The target was a C-type lectin domain-containing protein from weevils (Curculionoidea): MTSMQILLTIFSAICCISGASASNSTIKYYVSTDLQNWFQALINCKSAGMELAAIPTRKHQNDLSDYLNTFGYKEGYWLSGMNLGNGNYYWASTGSPVIYTNWLPNQPDNARLNENHMRGENCIQWGIYNNSKTSAWNDLYCGLTLKYICQQVETCN

The starting design was a 93-residue minibinder: EDFDEDFDPDFAKDFAENFDDQFEFFVDFLVDINPDMSEETEKKLYKDVKSSDEYEELKDKPKNLKDGDSFHDILVEIFLFMQRDMSKILEKQ

A model of the two together, with the target as the first chain:
Amino acid sequence: MTSMQILLTIFSAICCISGASASNSTIKYYVSTDLQNWFQALINCKSAGMELAAIPTRKHQNDLSDYLNTFGYKEGYWLSGMNLGNGNYYWASTGSPVIYTNWLPNQPDNARLNENHMRGENCIQWGIYNNSKTSAWNDLYCGLTLKYICQQVETCN
Amino acid sequence: EDFDEDFDPDFAKDFAENFDDQFEFFVDFLVDINPDMSEETEKKLYKDVKSSDEYEELKDKPKNLKDGDSFHDILVEIFLFMQRDMSKILEKQ
């Protein structure tokens, strides 16, 4: 093993340990072929070794939009954003609050689906509109069955 | 700035402090998406789950989250637990 190979190995390990400072994370996206409620989508992504997608920044929004547009994905999709009835949205995959937003106009509106419950629209859907040129978020009833987007975060490569 | 993958301790604490209400929200959701569930089965599921040792264990997990722990895993564990018990009760119905 050469000194250069040892140095490269040490550098890679340091980069992984301090991953945030290296900022070389990449995200791979997978669009489901099946329809699931939000909770089952969360479970399915985890079972595949991934997580239900989160959109914490404008860059993530633009990257996913470009991916979906490039590969012709034009439906509505579950993301990991939800509120637990308290009105505050969090990315369930990361446990981080939703700070960056890209809501459709007048959303979230928390529309009720069932008169017997105080529940409304608590889960975040990625929507595509304007003839597939614009993507934004809507709040939807978590029990609706949609395709969903899993993400896999890769670091230190 | 950049994506922050660390969980929010305030969210986890709030979730844990309100776990009974959060859990009731999840049970109500599971009932709504399972049209075969009778009112009697719903009451039994709710009662059996809240009295279990597993419920108390799950209630404490968010309180003990540390840097690097996955909140996603806790949510998945909660839903799998409830689905397991729901399936057992439905088989008796």
């Amino acid at each position: 093993m050469t000194s250069m190979q040892i140095l490269l190995t040490i550098f890679s390990a340091i980069c992984c340990i301090s991953g945030a400072s290296a900022s070389n994370s990449t995200i791979k996206y997978y669009v489901s072929t099946d329809l699931q409620n939000w909770f089952q989508a969360l479970i399915n992504c985890k079972s595949a070794g991934m997580e239900l997608a989160a959109i914490p920044t404008r860059k993530h929004q633009n990257d996913l939009s470009d991916y979906l547009n490039t590969f012709g994905y034009k439906e509505g999709y579950w993301l990991s954003g939800m509120n637990l009835g308290n009105g505050n949205y969090y990315w369930a995959s990361t446990g981080s609050p939703v700070i960056y937003t890209n809501w459709l106009p007048n959303q979230p509106d928390n529309a009720r689906l069932n008169e017997n419950h105080m529940r409304g629209e608590n889960c975040i859907q990625w929507g595509i509109y304007n003839n597939s040129k614009t993507s934004a978020w809507n709040d939807l009833y978590c029990g609706l069955t949609l395709k969903y987007i899993c993400q896999q975060v890769e670091t230190c490569n | 700035e950049d994506f922050d993958e660390d969980f929010d301790p305030d969210f986890a604490k709030d979730f844990a402090e309100n776990f009974d209400d959060q859990f009731e929200f999840f049970v109500d959701f599971l009932v709504d998406i399972n049209p075969d569930m009778s009112e009697e089965t719903e009451k039994k599921l709710y009662k059996d789950v809240k009295s279990s040792d597993e419920y108390e264990e799950l209630k404490d997990k968010p309180k003990n989250l540390k840097d690097g722990d996955s909140f996603h895993d806790i949510l998945v564990e909660i839903f799998l637990f409830m689905q397991r018990d729901m399936s057992k009760i439905l088989e008796k119905q």

The site centred on the hydrophobic target residues Phe39, Leu42, Ile43, Leu84 and Tyr90, bordered by Lys46, Arg119 and Tyr141. Binder helix 1 laid several phenylalanines across Phe39 and the neighbouring loops, helix 4 rested against the target helix bearing Leu42 and Ile43, and the binder's N-terminal loop reached target Ser96 and Pro97. All structures and binding changes described here were computed, and none was observed experimentally.

The first candidate, F3Y/L75R/Q83H, lowered predicted binding relative to the starting design. Binder Leu75 had packed against target Leu42 and Ala92, Gln83 had hydrogen-bonded to target Gln40, and Phe3 had only grazed target Thr57. The candidate could not be placed reliably on the target. A charged arginine in a hydrophobic contact was a plausible cause, although its effect was not isolated.

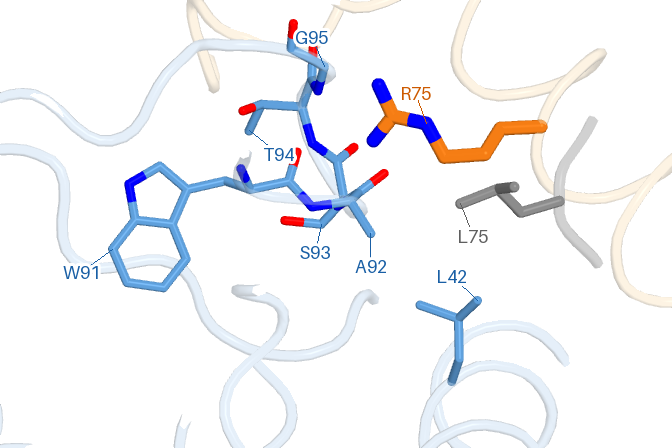
L75R is overlaid on the earlier pose near target Leu42, Ala92 and Ser93, with the old side chain in gray, the new one in orange and target residues in blue. The close-ups each come from a single predicted structure, whose polar contacts are dashed; the description keeps to bonds found in a majority of the models.

With E1L/D28W, the binder was expected to bind about as tightly as the starting design. Position 1 made no lasting contact in either form. The backbone hydrogen bond from Asp28 to target Arg119 gave way to tryptophan packing on the same residue, apparently an even exchange. Neither mutation was kept.

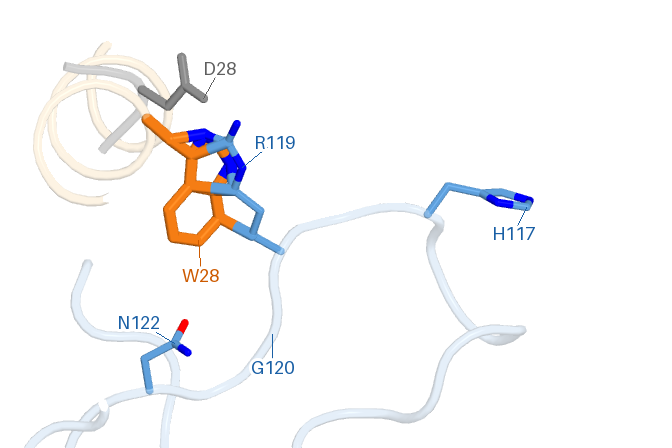
D28W is shown with target His117, Arg119 and Asn122.

Making F26Y/F29Q/F71N left modelled binding essentially unchanged. Tyr26 retained target Phe39 and Leu84 and added Met82, while Gln29 stayed on Phe39 and hydrogen-bonded to target Asn122. Asn71 lost the contact with target Gly95, and in the shifted pose the binder's N-terminal loop released Ser96 and Pro97. Gains and losses may have cancelled, and the candidate was set aside.

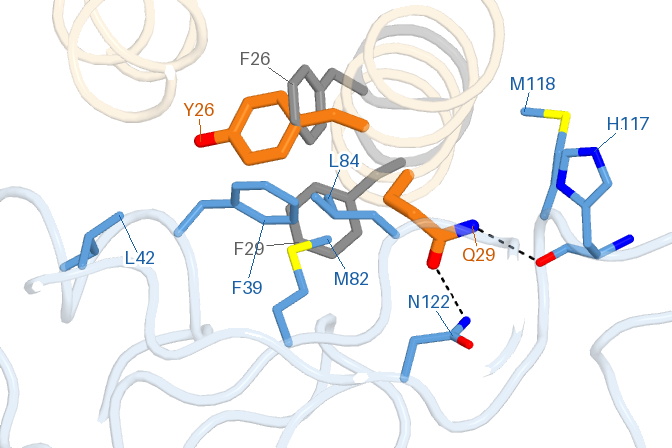
F29Q and F26Y are shown with target Phe39, Met82, Leu84 and Asn122.

The binder bearing F7R/F29M/F71W performed much like the running best in the predictions. Met29 preserved packing on target Phe39 and Cys142, Trp71 covered target Thr94 as well as Gly95, and Arg7 made no stable contact. Position 29 again seemed not to require an aromatic ring. The starting design remained the running best.

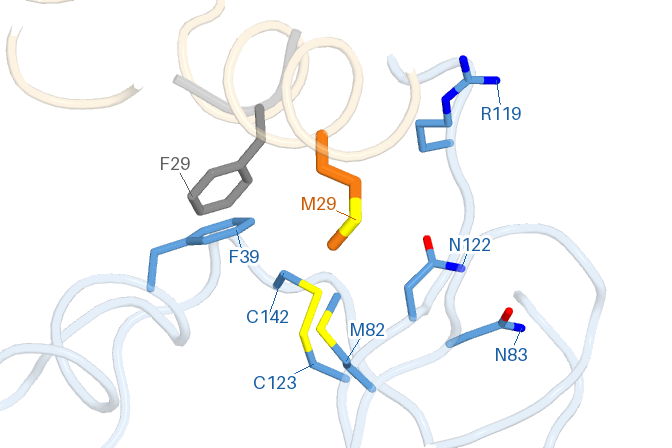
F29M is shown with target Phe39, Met82 and Cys142.

Adding F3T/E5M/F15E was predicted to weaken binding. Phe3 and Glu5 had touched the target only lightly, whereas Phe15 had rested on target Leu84. No dependable pose emerged, but a carboxylate would be a poor partner for that leucine, which may account for the decline.

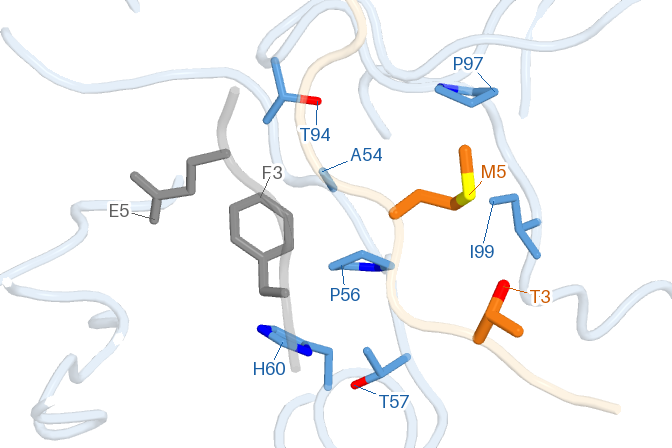
E5M and F3T are overlaid on the earlier pose near target Thr57, Thr94 and Pro97.

Carrying F25M/G68S, the binder was expected to attach more firmly. Phe25 had contacted target Phe39, Arg119 and Asn122, while the slimmer, flexible Met25 kept only Phe39. Ser68 reached target Thr94, where glycine had made no stable contact. The pose shifted, and binder Asp14 gained hydrogen bonds to target Asn88 and Tyr90, so the benefit may have come from reseating the binder. This candidate became the running best.

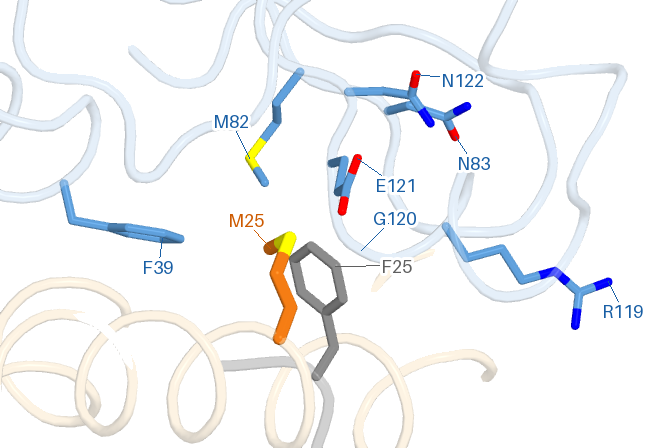
F25M is shown with target Phe39, Arg119 and Asn122.

F11G/S68L caused predicted binding to deteriorate sharply against the new running best. Phe11 had bridged target Leu84, Tyr90 and Gly95, and Ser68 had sat against target Thr94. The candidate's placement was uncertain. Glycine removed the ring and may have destabilised helix 1, while leucine may have been too bulky at position 68.

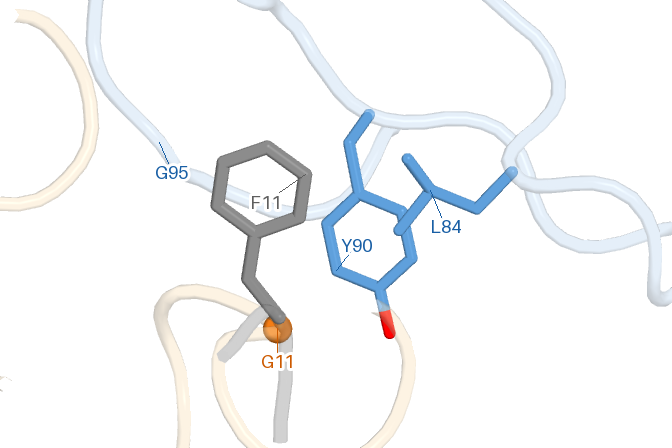
F11G is shown with target Leu84, Tyr90 and Gly95.

With F7Y/F71N/V76Y, the binder was expected to bind less tightly. Phe7, Phe71 and Val76 had met target Gly95, Ala92 and, marginally, Ile43, respectively. The new contacts could not be assigned with confidence. Lost hydrophobic packing at position 71 or crowding by tyrosine at position 76 could have contributed.

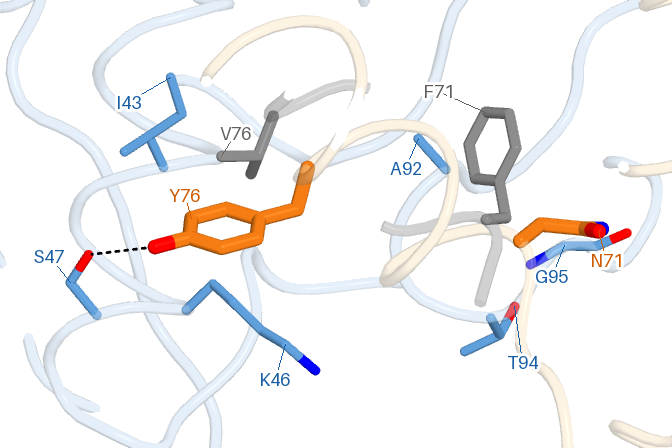
V76Y and F71N are shown with target Ile43, Lys46 and Ala92.

Making F15H/F26N/D32H sent modelled binding down steeply. Phe15 and Phe26 had covered target Leu84 and Phe39, whereas Asp32 had only brushed target Tyr141. No reliable complex was obtained. Replacing two hydrophobic rings with polar side chains at the centre of the site was the likeliest explanation.

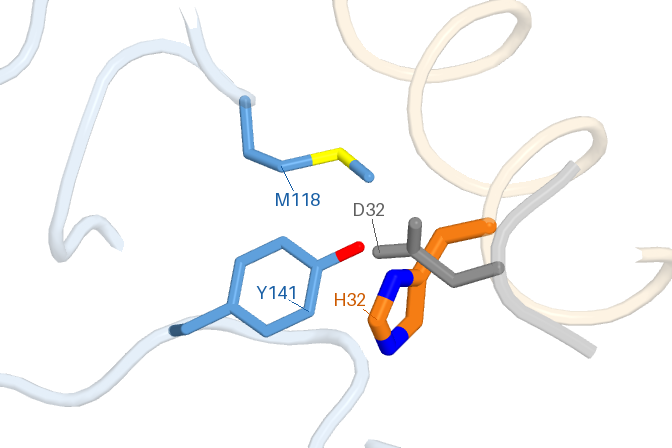
D32H is shown with target Met118 and Tyr141.

The binder bearing F15Y/D69S/Q83A fell far short of the running best in the predictions. The mutations added a hydroxyl to the ring on target Leu84, removed the charge that paired Asp69 with target Lys46, and shortened a side chain that skimmed target Gln40. Without a trustworthy pose, the size of the loss remained unexplained.

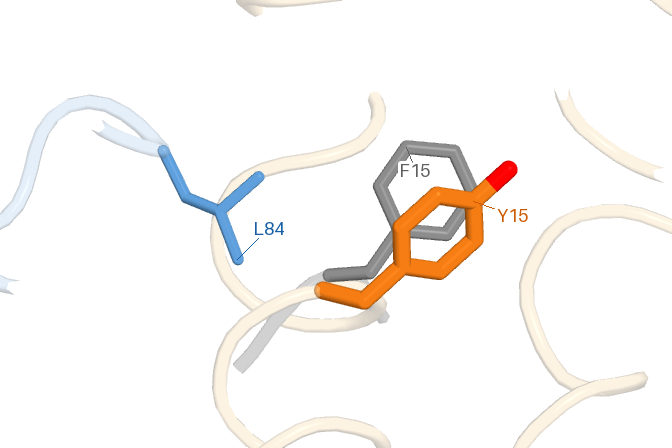
F15Y is shown with target Leu84.

Adding Q22L/F26M/I33E was predicted to tighten binding. Gln22 had packed on target Leu84 and hydrogen-bonded to its backbone, whereas Leu22 joined Met26 on target Phe39. Glu33 came within light contact of target Asn37. As the pose shifted, binder Asn18 reached Leu84 and Ser68 hydrogen-bonded to the backbone of target Ser93. Aliphatic side chains around Phe39 may have fitted its ring better. All three mutations were carried forward.

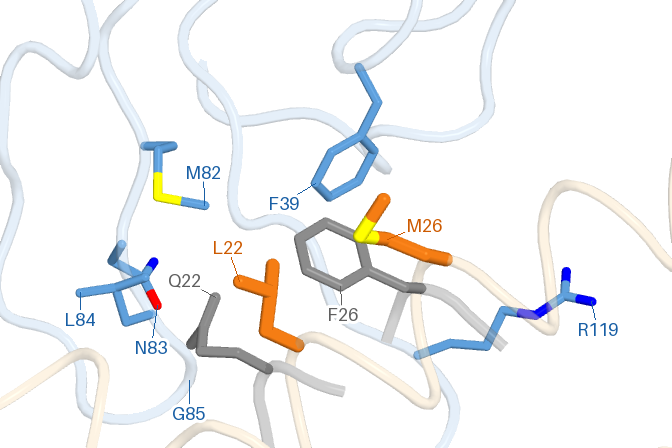
Q22L and F26M are shown with target Phe39, Met82 and Leu84.

F29A/N34E/D69E improved predicted binding over the running best. Phe29 had spanned target Phe39, Tyr141, Cys142 and Gly143, while Ala29 touched Asn37 and Phe39. Position 34 stayed off the interface, and Glu69 lost the salt bridge to target Lys46. These local changes did not explain the gain. However, binder Leu22 now reached target Leu84 and Glu33 reached target Thr145, suggesting that the small, helix-favouring alanine let helix 1 settle better. This candidate became the running best.

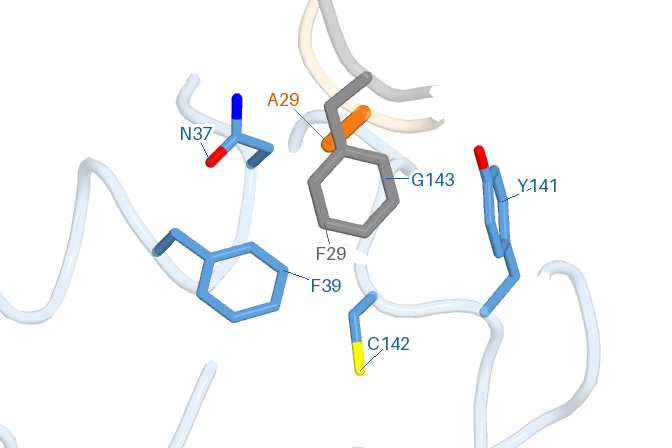
F29A is shown with target Asn37, Phe39 and Tyr141.

Carrying F11V/D32Q/E42D, the binder was expected to attach far less firmly. Phe11 had contacted target Leu84, Tyr90, Ala92 and Gly95, of which valine retained only Tyr90. Gln32 lost the hydrogen bond to target Tyr141, and in the shifted pose binder Asp8 left target Gly95 and Pro97. A new hydrogen bond from binder Asp42 to target His117 evidently did not compensate. As with F11G, the result was consistent with a need for a large ring at position 11.

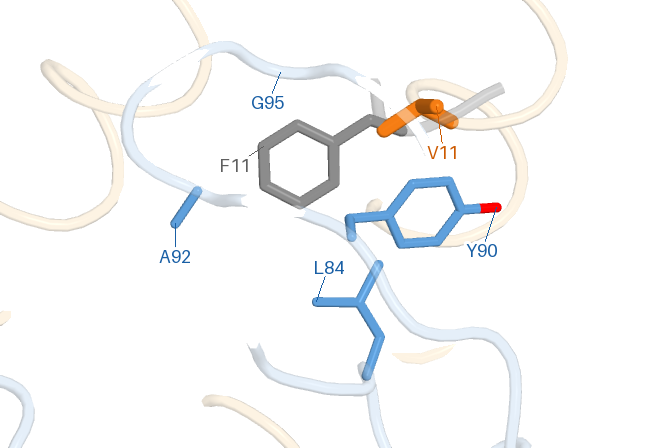
F11V is shown with target Leu84, Tyr90, Ala92 and Gly95.

With D8R/M25I/D32Q, the binder was expected to bind less tightly. Asp8 had made a backbone-to-backbone hydrogen bond with target Gly95 and packed on Pro97, but Arg8 did neither. Ile25 kept target Phe39 and Asn122 while trading Leu84 for Cys142, and Gln32 touched target Tyr141 without hydrogen bonding. The pose moved, taking binder Leu22 off Phe39 and Leu84, so both the edge and the centre of the interface may have loosened.

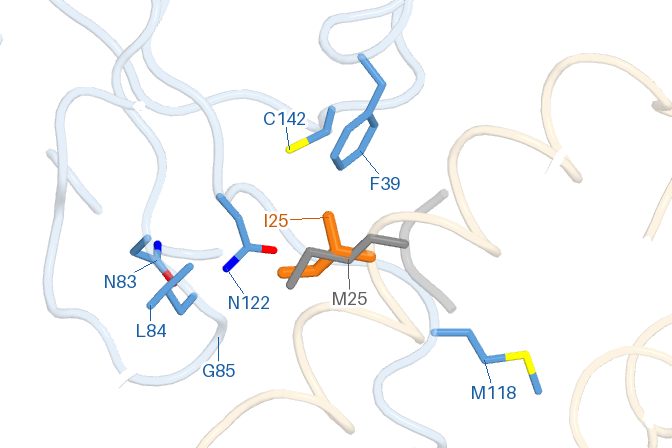
M25I is shown with target Phe39, Leu84, Asn122 and Cys142.

Making F7A/E33I reduced modelled binding. Ala7 lost the packing of Phe7 on target Gly95. Glu33 had hydrogen-bonded to target Asn37 and rested on Thr145, whereas the nonpolar Ile33 merely grazed Asn37. The altered pose also lacked the hydrogen bonds from binder Asp8 and Ser68 to the target backbone. Either mutation could have been responsible.

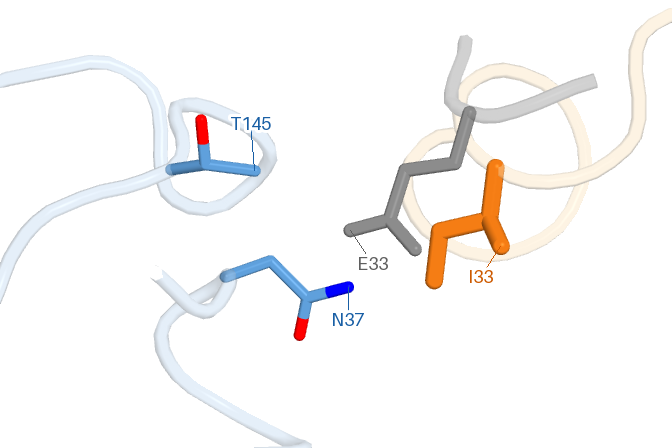
E33I is shown with target Asn37 and Thr145.

The binder bearing F15Y/S68L/F79L underperformed the running best by a wide margin in the predictions. Tyr15 still lay on target Leu84. Leu68 stayed against target Ser93 and Thr94 but lost the serine's hydrogen bond. Leu79 kept target Ile43 while giving up Phe39 and Gln40, and binder Phe71 came off target Leu42 and Ala92. These losses pointed to a loosened helix 4, although a penalty from the tyrosine hydroxyl could not be excluded.

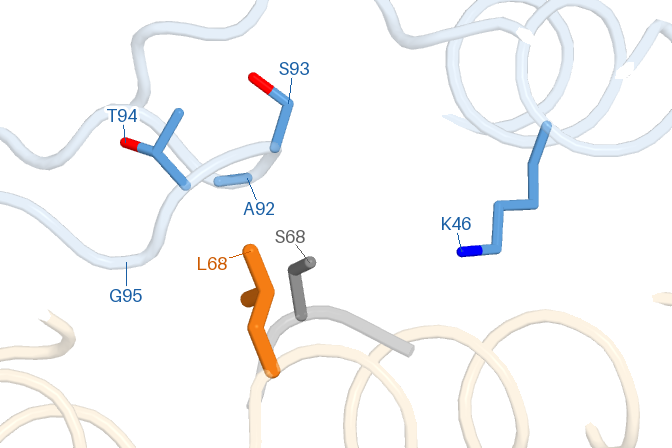
S68L is shown with target Ala92, Ser93 and Thr94.

The best design overall combined F25M/G68S, Q22L/F26M/I33E and F29A/N34E/D69E. Its interface was modelled with confidence, and it was predicted to bind far better than the starting design. Its sequence was: EDFDEDFDPDFAKDFAENFDDLFEMMVDALVDEEPDMSEETEKKLYKDVKSSDEYEELKDKPKNLKDSESFHDILVEIFLFMQRDMSKILEKQ

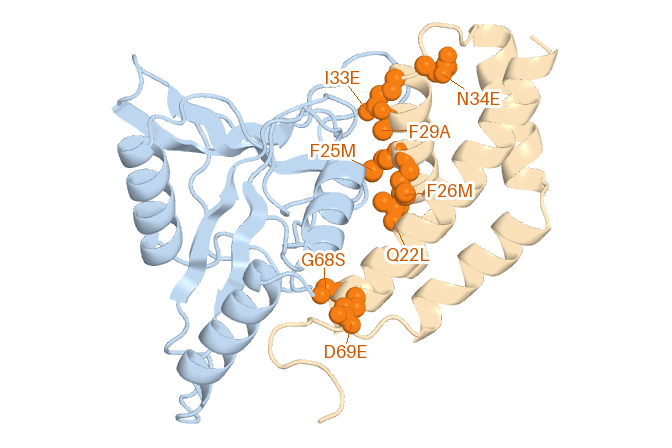
The final complex is shown with the target in pale blue, the binder in pale orange and the side chains that differ from the start as orange spheres.

Taken together, the predictions favoured a binder that covered target Phe39, Leu84 and Tyr90 with hydrophobic side chains of suitable size. On helix 1, this meant phenylalanine at positions 11 and 15, against the loop bearing Leu84 and Tyr90, followed by the aliphatic Leu22, Met25, Met26 and Ala29 around Phe39. On helix 4, it meant Phe71 against target Leu42 and Ala92, His72 and Val76 against target Ile43, and Phe79 spanning target Phe39, Gln40 and Ile43.

Around this core, the predictions favoured polar residues able to form hydrogen bonds: Asp14 to target Asn86, Asn88 and Tyr90, Asp32 to target Tyr141, Glu33 to target Asn37, and a small serine at position 68 to the backbone of target Ser93. Binder Phe7 and Asp8 held the N-terminal loop against target Gly95 and Pro97. The salt bridge to target Lys46 appeared dispensable.

Because mutations were always made in groups, each single-position preference remained an inference. With that limit, the predictions argued against shrinking binder Phe7, Phe11 or Phe79, making position 15 more polar, replacing Asp32, placing leucine at position 68, or introducing arginine at position 8 or 75.